The target is the bacterial CRISPR system Cms protein Csm2: MKLTEENYVKTAENVIKKLIQEIEQKKSRIGLVTTSKIRNLLAMTAEIYNDVINSTDERLSQEVIGRINYLKVRVVYEAGREPSVKNFVVGAELLDCLDDIKGSRKQFLLFSRYMEALVAYRKFYGQKDE

The starting binder is a nanobody, numbered sequentially along its chain: DVQLQESGGGLVQAGGSLRLSCAASGSVSSMAMMGWWRQAPGKEREFVARIWKDGDIDLADSVKGRFTISIDSAENTLALQMNRLKPEDTAVYYCFAFRGGAYWGQGTQVTVSS

Folding the sequences together gives this model.
């Protein structure tokens, strides 16, 4: 899935709704991913984000691309540790979104905003501080 | 925990109407989503209708144009208005709510005679 300026907010909302529907349909004992766990995933982007926002080149450096590739490894690791995180990572298509960055500064910044939107909608559809 | 209690079920002739209500122990405005499912004898539980916190509504194709889902904030209830009922609508109807987890009511019997 490729994120755009026009779609990333609605996409994030639809992801959260879909995760809730999957719980509804399956009567799963695996709960909805917590805001805290989504924020942990977003925090992994923080140092990369700071470097990217301070650069003006639309093509990301090979160092930044390498750090994004390693970020994928960290996301996979967290998904493997926590079933609720796995459901979130798969449902939000995070690995595909990361692959679609393809060295684009614009696309990396969209990914970061998408993650913030996911946090926002998780809070909107969740109870206080879960 | 959220406690859900359905009411309004009963026997009605085909073409008739019924209104189901679901009372909730927590504020209905705090639910991420509420809805109705049903289970006919010998069949699996199937989706009927849901209403999201943002007001979006989903209806099963088999009930579109006949059933209306709504929230009454003043009474703190979820409602299902069922019009032009058919024998195929005969089922136990279950209220559902999502608030941090999934909650189900005990169900109310709806029987539509031909």
């Amino acid at each position: 899935m490729k994120l755009t300026e026009e779609n990333y907010v609605k996409t994030a909302e639809n992801v959260i709704k879909k995760l809730i529907q999957e719980i509804e349909q399956k009567k799963s004992r695996i709960g909805l991913v917590t805001t805290s766990k989504i924020r942990n995933l977003l925090a992994m982007t923080a140092e990369i984000y700071n470097d990217v926002i301070n650069s003006t080149d639309e093509r990301l450096s090979q160092e930044v691309i390498g750090r994004i590739n390693y970020l994928k490894v960290r996301v996979v690791y967290e998904a493997g540790r926590e079933p609720s995180v796995k459901n979130f990572v798969v449902g939000a298509e995070l690995l595909d979104c990361l692959d679609d960055i393809k060295g684009s500064r614009k696309q990396f910044l969209l990914f970061s905003r998408y993650m913030e939107a996911l946090v926002a909608y998780r809070k909107f559809y969740g109870q206080k501080d879960e | 925990d959220v406690q859900l209690q359905e009411s309004g079920g009963g026997l009605v002739q085909a073409g008739g109407s019924l209104r189901l209500s679901c009372a909730a122990s927590g504020s209905v405005s705090s639910m991420a989503m509420m809805g109705w499912w049903r289970q006919a004898p010998g069949k699996e539980r199937e989706f009927v209708a849901r209403i999201w916190k943002d007001g979006d509504i989903d209806l099963a194709d088999s009930v579109k144009g006949r059933f209306t889902i709504s929230i009454d904030s003043a009474e703190n209830t979820l409602a299902l208005q069922m019009n032009r009922l058919k024998p195929e609508d005969t089922a136990v109807y279950y209220c559902f709510a999502f608030r941090g987890g999934a909650y189900w009511g005990q169900g109310t019997q709806v029987t539509v005679s031909s």

The site combines a helical stretch of the target, from Glu13 to Gln25, with Phe124, Tyr125, Gly126 and nearby loop residues. All structures and outcomes here are predicted; none is measured. Each trial changes the parent, the best design so far.

What happens when the binder's Asp56, in CDR2, changes to Arg? The modelled interface improves greatly, and this design becomes the parent. The contacts do not explain why: a salt bridge to the target's Lys17 disappears, and Arg56 sits near the like-charged Lys10.

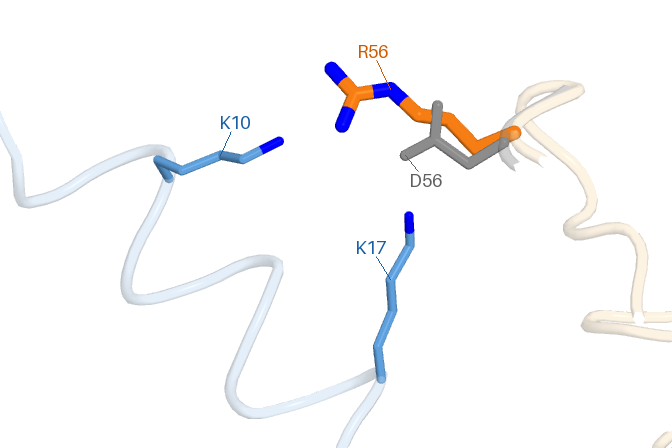
Asp56 to Arg near target Lys10 and Lys17, with the old side chain gray, the new one orange and target residues blue. Only one of the repeated predictions is pictured each time, with dashes for its possible hydrogen bonds; the text counts only contacts that most of the models share.

What about Lys53 to Ile in CDR2, with Gly100 to Arg in CDR3? The modelled interface deteriorates sharply. Ile53 still packs against the target's Phe124 and Tyr125 but cannot keep lysine's hydrogen bond to the Phe124 backbone. Arg100 only grazes the target. The binder's Arg99 gains a salt bridge while its Asp54 loses one, so the cause is unclear.

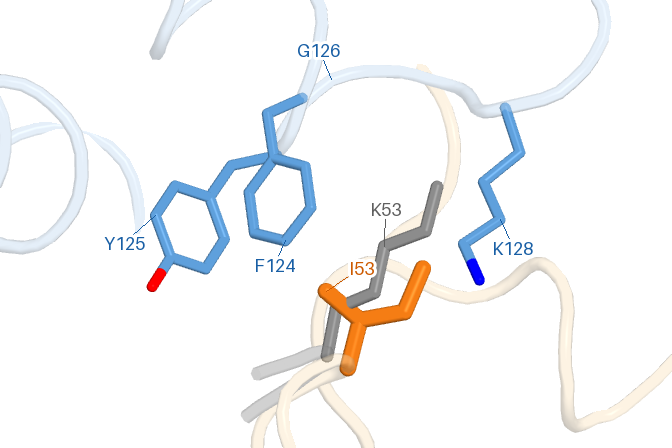
Lys53 to Ile, with target Phe124, Tyr125, Gly126 and Lys128.

How does Trp52 to Phe in CDR2 fare alongside Phe98 to Ser in CDR3? The pair makes the modelled interface much worse, with no reliable placement of the binder. In the parent, Trp52 lies against the target's Lys17, Ile20 and Gln21, and Phe98 against Ile20, Ile23 and Leu32. Both replacements offer less nonpolar surface.

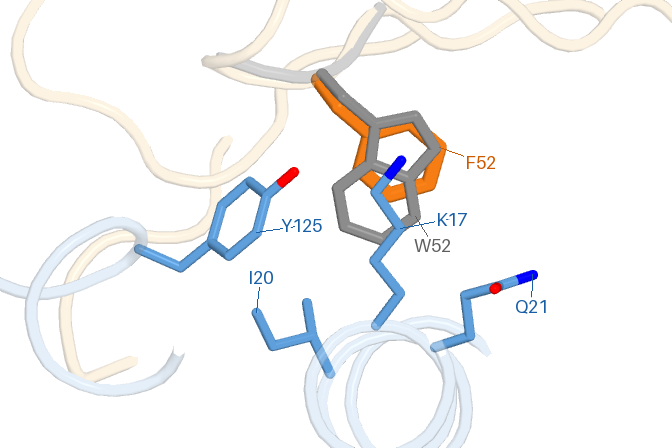
Trp52 to Phe, overlaid on the parent's pose, with target Lys17, Ile20, Gln21 and Tyr125.

And Trp52 to Gln alone? The modelled interface deteriorates severely, and the binder's position becomes uncertain. A flexible, polar glutamine probably cannot replace the broad ring covering the target's helix around Ile20.

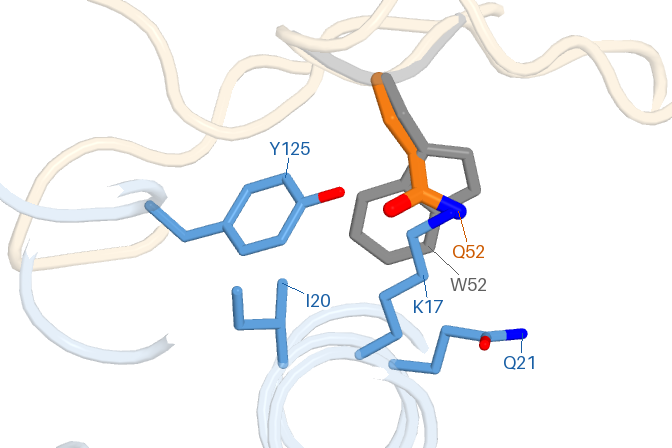
Trp52 to Gln, overlaid on the parent's pose, with target Lys17, Ile20, Gln21 and Tyr125.

What follows from Lys53 to Arg with Asp54 to Val, both in CDR2? The result is a large deterioration, without a dependable binding model. Arginine keeps the positive charge, but valine can form neither Asp54's salt bridge to the target's Lys17 nor its hydrogen bond to Tyr125. Either change could be responsible.

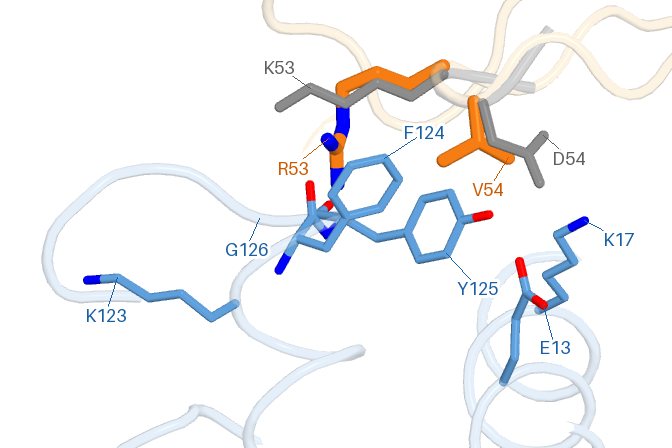
Lys53 to Arg and Asp54 to Val, overlaid on the parent's pose, near target Lys17, Phe124 and Tyr125.

What do Ser30 to Arg in CDR1 and Phe98 to Tyr do together? The modelled interface deteriorates. Position 30 loses its backbone hydrogen bond to the target's Gln127 and finds no lasting contact. Tyr98 keeps Ile20 and Ile23 but loses Leu32, perhaps because a hydroxyl suits this nonpolar patch poorly.

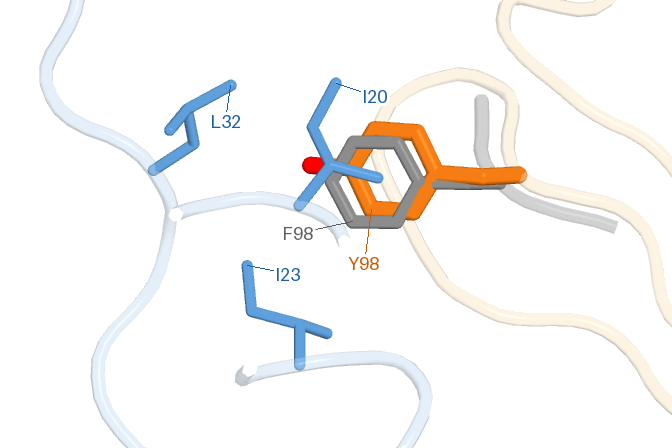
Phe98 to Tyr, with target Ile20, Ile23 and Leu32.

How about Asp54 to Asn with Phe96 to Tyr in CDR3? The modelled interface worsens greatly, and no convincing arrangement emerges. Asparagine removes the charge that pairs with the target's Lys17, while tyrosine adds a hydroxyl to a ring that rests against Glu24. This trial cannot separate their effects.

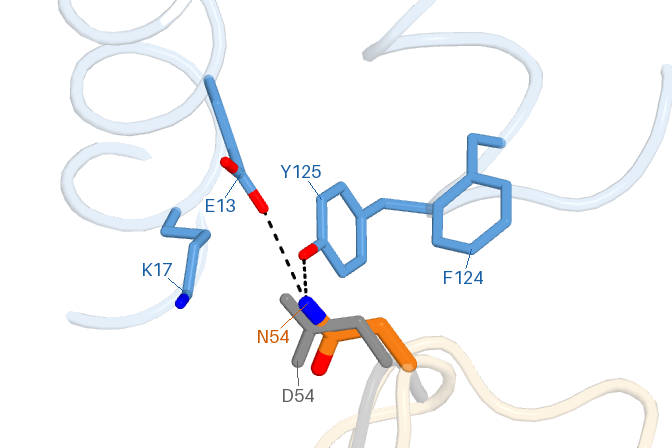
Asp54 to Asn, with target Glu13, Lys17, Phe124 and Tyr125.

What if Asp54 to Asn comes with Ala32 to Gly in CDR1? The modelled interface improves, and both changes carry forward. Asn54 gives up the salt bridge but keeps the hydrogen bond to the target's Tyr125 and sheds the like-charge pairing with Glu13. Gly32 only brushes Tyr125, where alanine packed.

Elsewhere, the binder's Lys53 loses its hydrogen bond, while Phe98 reaches the target's Gly126 and Gly100 bonds to it backbone to backbone. Removing the methyl group may let the loops settle differently, though neither change is tested alone.

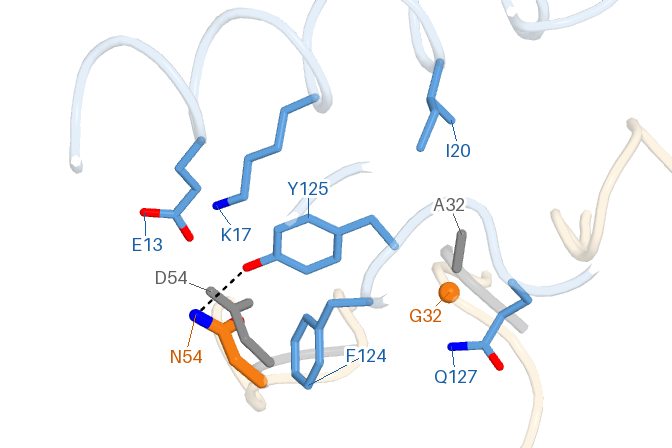
Asp54 to Asn and Ala32 to Gly, near target Glu13, Lys17, Phe124 and Tyr125.

What does Phe98 to Leu do? A steep deterioration follows, leaving the modelled placement in doubt. Leucine is also hydrophobic, so Phe98's size and flat shape probably matter for spanning the target's Ile20, Ile23, Leu32 and Gly126.

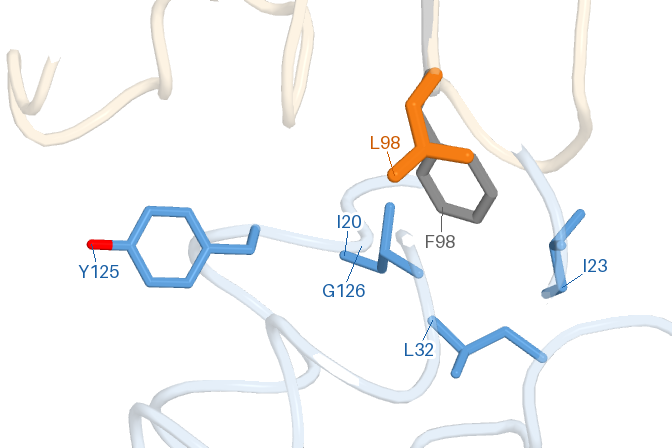
Phe98 to Leu, overlaid on the parent's pose, with target Ile20, Ile23, Leu32 and Gly126.

What comes of Arg56 to Asp, with Gly101 to Ser in CDR3? The modelled interface improves, giving a new parent. Asp56 trades proximity to like charges, the target's Lys10 and Lys17, for a salt bridge with Lys17, although Glu13 is close. Position 101 makes no consistent contact before or after.

This reverses the first trial's change. With Asp54 gone, an acid at 56 may be more useful, but Ser101 could also contribute indirectly.

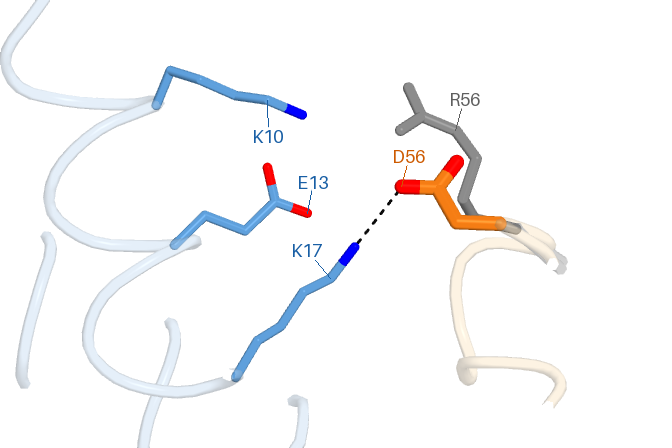
Arg56 to Asp, with target Lys10, Glu13 and Lys17.

How do Gly32 to Tyr and Arg50 to Lys, the latter in CDR2, fare? The modelled interface deteriorates heavily, with no trustworthy fit. Tyrosine may crowd the target's Phe124, Tyr125 and Gln127, which glycine just skims. Lysine keeps the charge but may not reproduce Arg50's salt bridge to Glu24 and packing against Gln21.

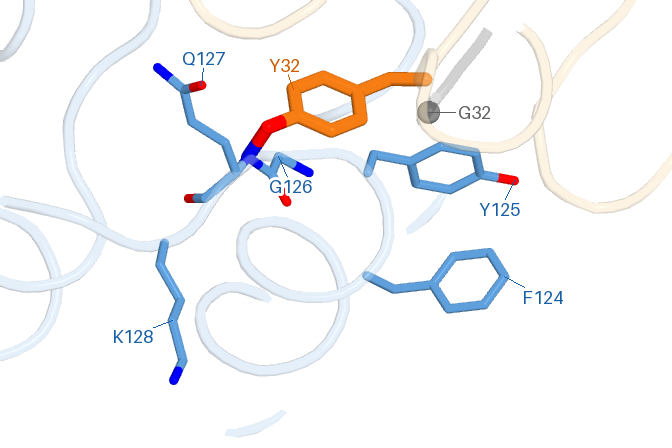
Gly32 to Tyr, near target Phe124, Tyr125 and Gln127.

What about Phe98 to Met with Gly100 to Val? Together they make the modelled interface far poorer. Met98 keeps the target's Ile20, Ile23 and Leu32 but loses Gly126. Val100 rests against Lys128 and forfeits the backbone hydrogen bond to Gly126. Both changes thus give up contact with that glycine, a plausible cause.

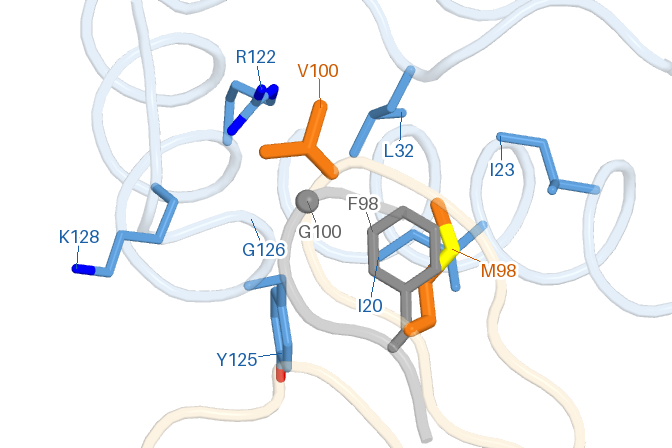
Phe98 to Met and Gly100 to Val, near target Ile20, Ile23, Leu32, Gly126 and Lys128.

What results from Phe96 to Asn with Gly100 to Lys? The modelled interface deteriorates. Asn96 swaps ring packing against the target's Glu24 for a hydrogen bond, while Lys100 loses the backbone bond to Gly126 and scarcely reaches Gln127. Hydrogen bonds gained by the binder's Arg50 and Lys53 apparently do not compensate.

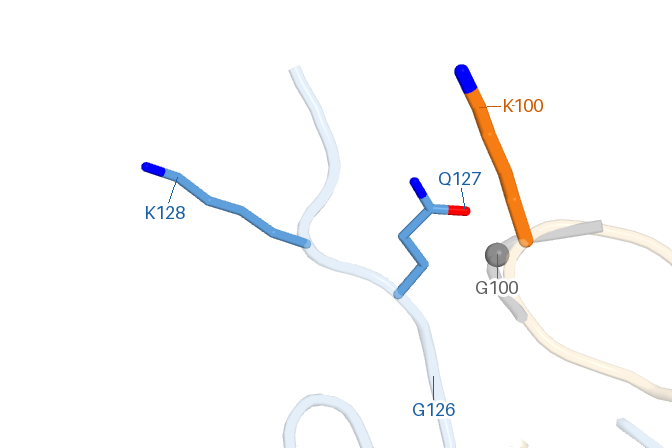
Gly100 to Lys, with target Gly126, Gln127 and Lys128.

What is the effect of Asn54 to Ser? The modelled interface holds about level, and the parent stays. Serine loses packing against the target's Phe124 but still packs against Tyr125 and hydrogen bonds to it, suggesting that a small polar side chain suffices.

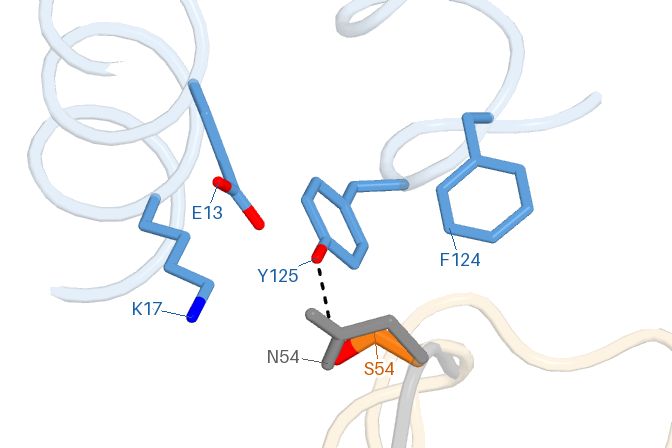
Asn54 to Ser, with target Glu13, Lys17, Phe124 and Tyr125.

And Lys53 to Ile by itself? The modelled interface is essentially unchanged, so Lys53 is kept. Isoleucine retains the target's Phe124 and Tyr125 and adds Gln127, which the binder's Arg99 releases. In this parent, lysine has no hydrogen bond to lose, and packing seems to matter more than charge.

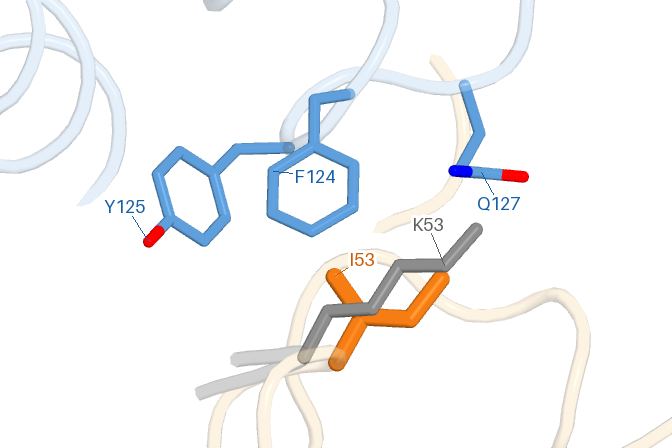
Lys53 to Ile, with target Phe124, Tyr125 and Gln127.

What happens with Asp56 to Trp and Phe96 to Lys? The deterioration is large, and the model cannot place the binder reliably. Tryptophan cannot form Asp56's salt bridge to the target's Lys17. Lysine might in principle pair with Glu24, but it removes the ring packed there. Neither effect is isolated.

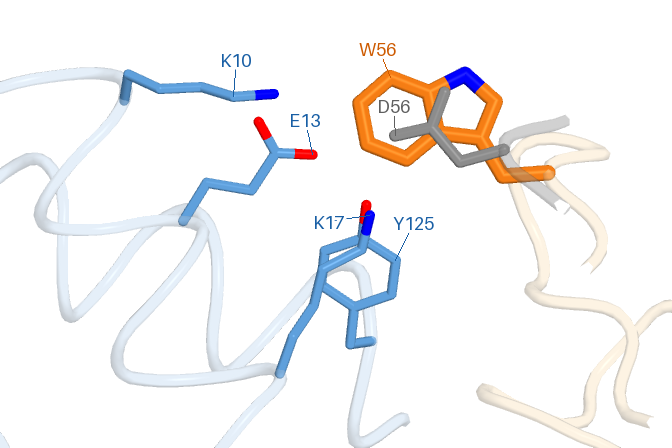
Asp56 to Trp, with target Lys10, Glu13, Lys17 and Tyr125.

How does Gly32 to Trp fare with Trp52 to Glu? The modelled interface deteriorates drastically, leaving the docking uncertain. Position 32 gains bulk beside the target's Tyr125, while position 52 loses the ring that covers Lys17, Ile20, Gln21 and Tyr125. Any attraction between glutamate and Lys17 seems insufficient.

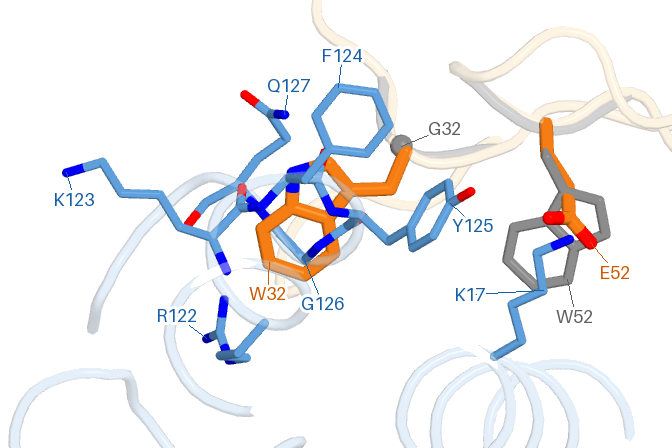
Trp52 to Glu and Gly32 to Trp, overlaid on the parent's pose, near target Lys17, Phe124 and Tyr125.

What does Gly32 to Leu do alone? Here the modelled interface becomes much worse, with no credible binding geometry. Taken with the tyrosine and tryptophan trials, this suggests little room beside the target's Phe124, Tyr125 and Gln127, or a loop shape that needs a small residue.

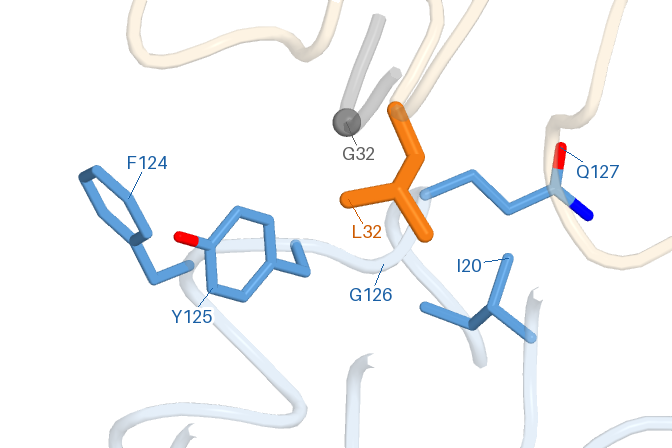
Gly32 to Leu, near target Phe124, Tyr125 and Gln127.

The best design comes from the tenth trial and carries Ala32 to Gly, Asp54 to Asn and Gly101 to Ser, with Asp56 restored. Its interface is confidently predicted and greatly improved over the start: DVQLQESGGGLVQAGGSLRLSCAASGSVSSMGMMGWWRQAPGKEREFVARIWKNGDIDLADSVKGRFTISIDSAENTLALQMNRLKPEDTAVYYCFAFRGSAYWGQGTQVTVSS

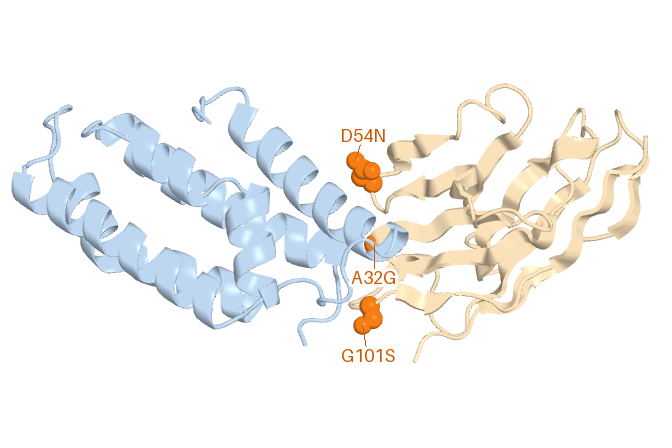
The final complex, with the target pale blue, the binder pale orange and side chains that differ from the start as orange spheres.

For this target, the predictions favor broad aromatic side chains on the binder: Trp52 over the target's Lys17, Ile20 and Gln21, and Phe98 against Ile20, Ile23 and Leu32. The final design surrounds the target's Glu24 with Met33, Trp37, Arg50 and Phe96, combining packing, a hydrogen bond and a salt bridge, though none of these four is tested alone.

Near the target's Tyr125 and Gly126, the models prefer glycine at binder positions 32 and 100, a small hydrogen-bonding residue at 54, and a side chain that packs at 53, whether lysine or isoleucine. At 56 the preferred charge appears to depend on context, with aspartate facing Lys17 in the final design. The predictions argue against bulk at 32, smaller side chains at 52 or 98, and changes that cost the backbone hydrogen bond to the target's Gly126.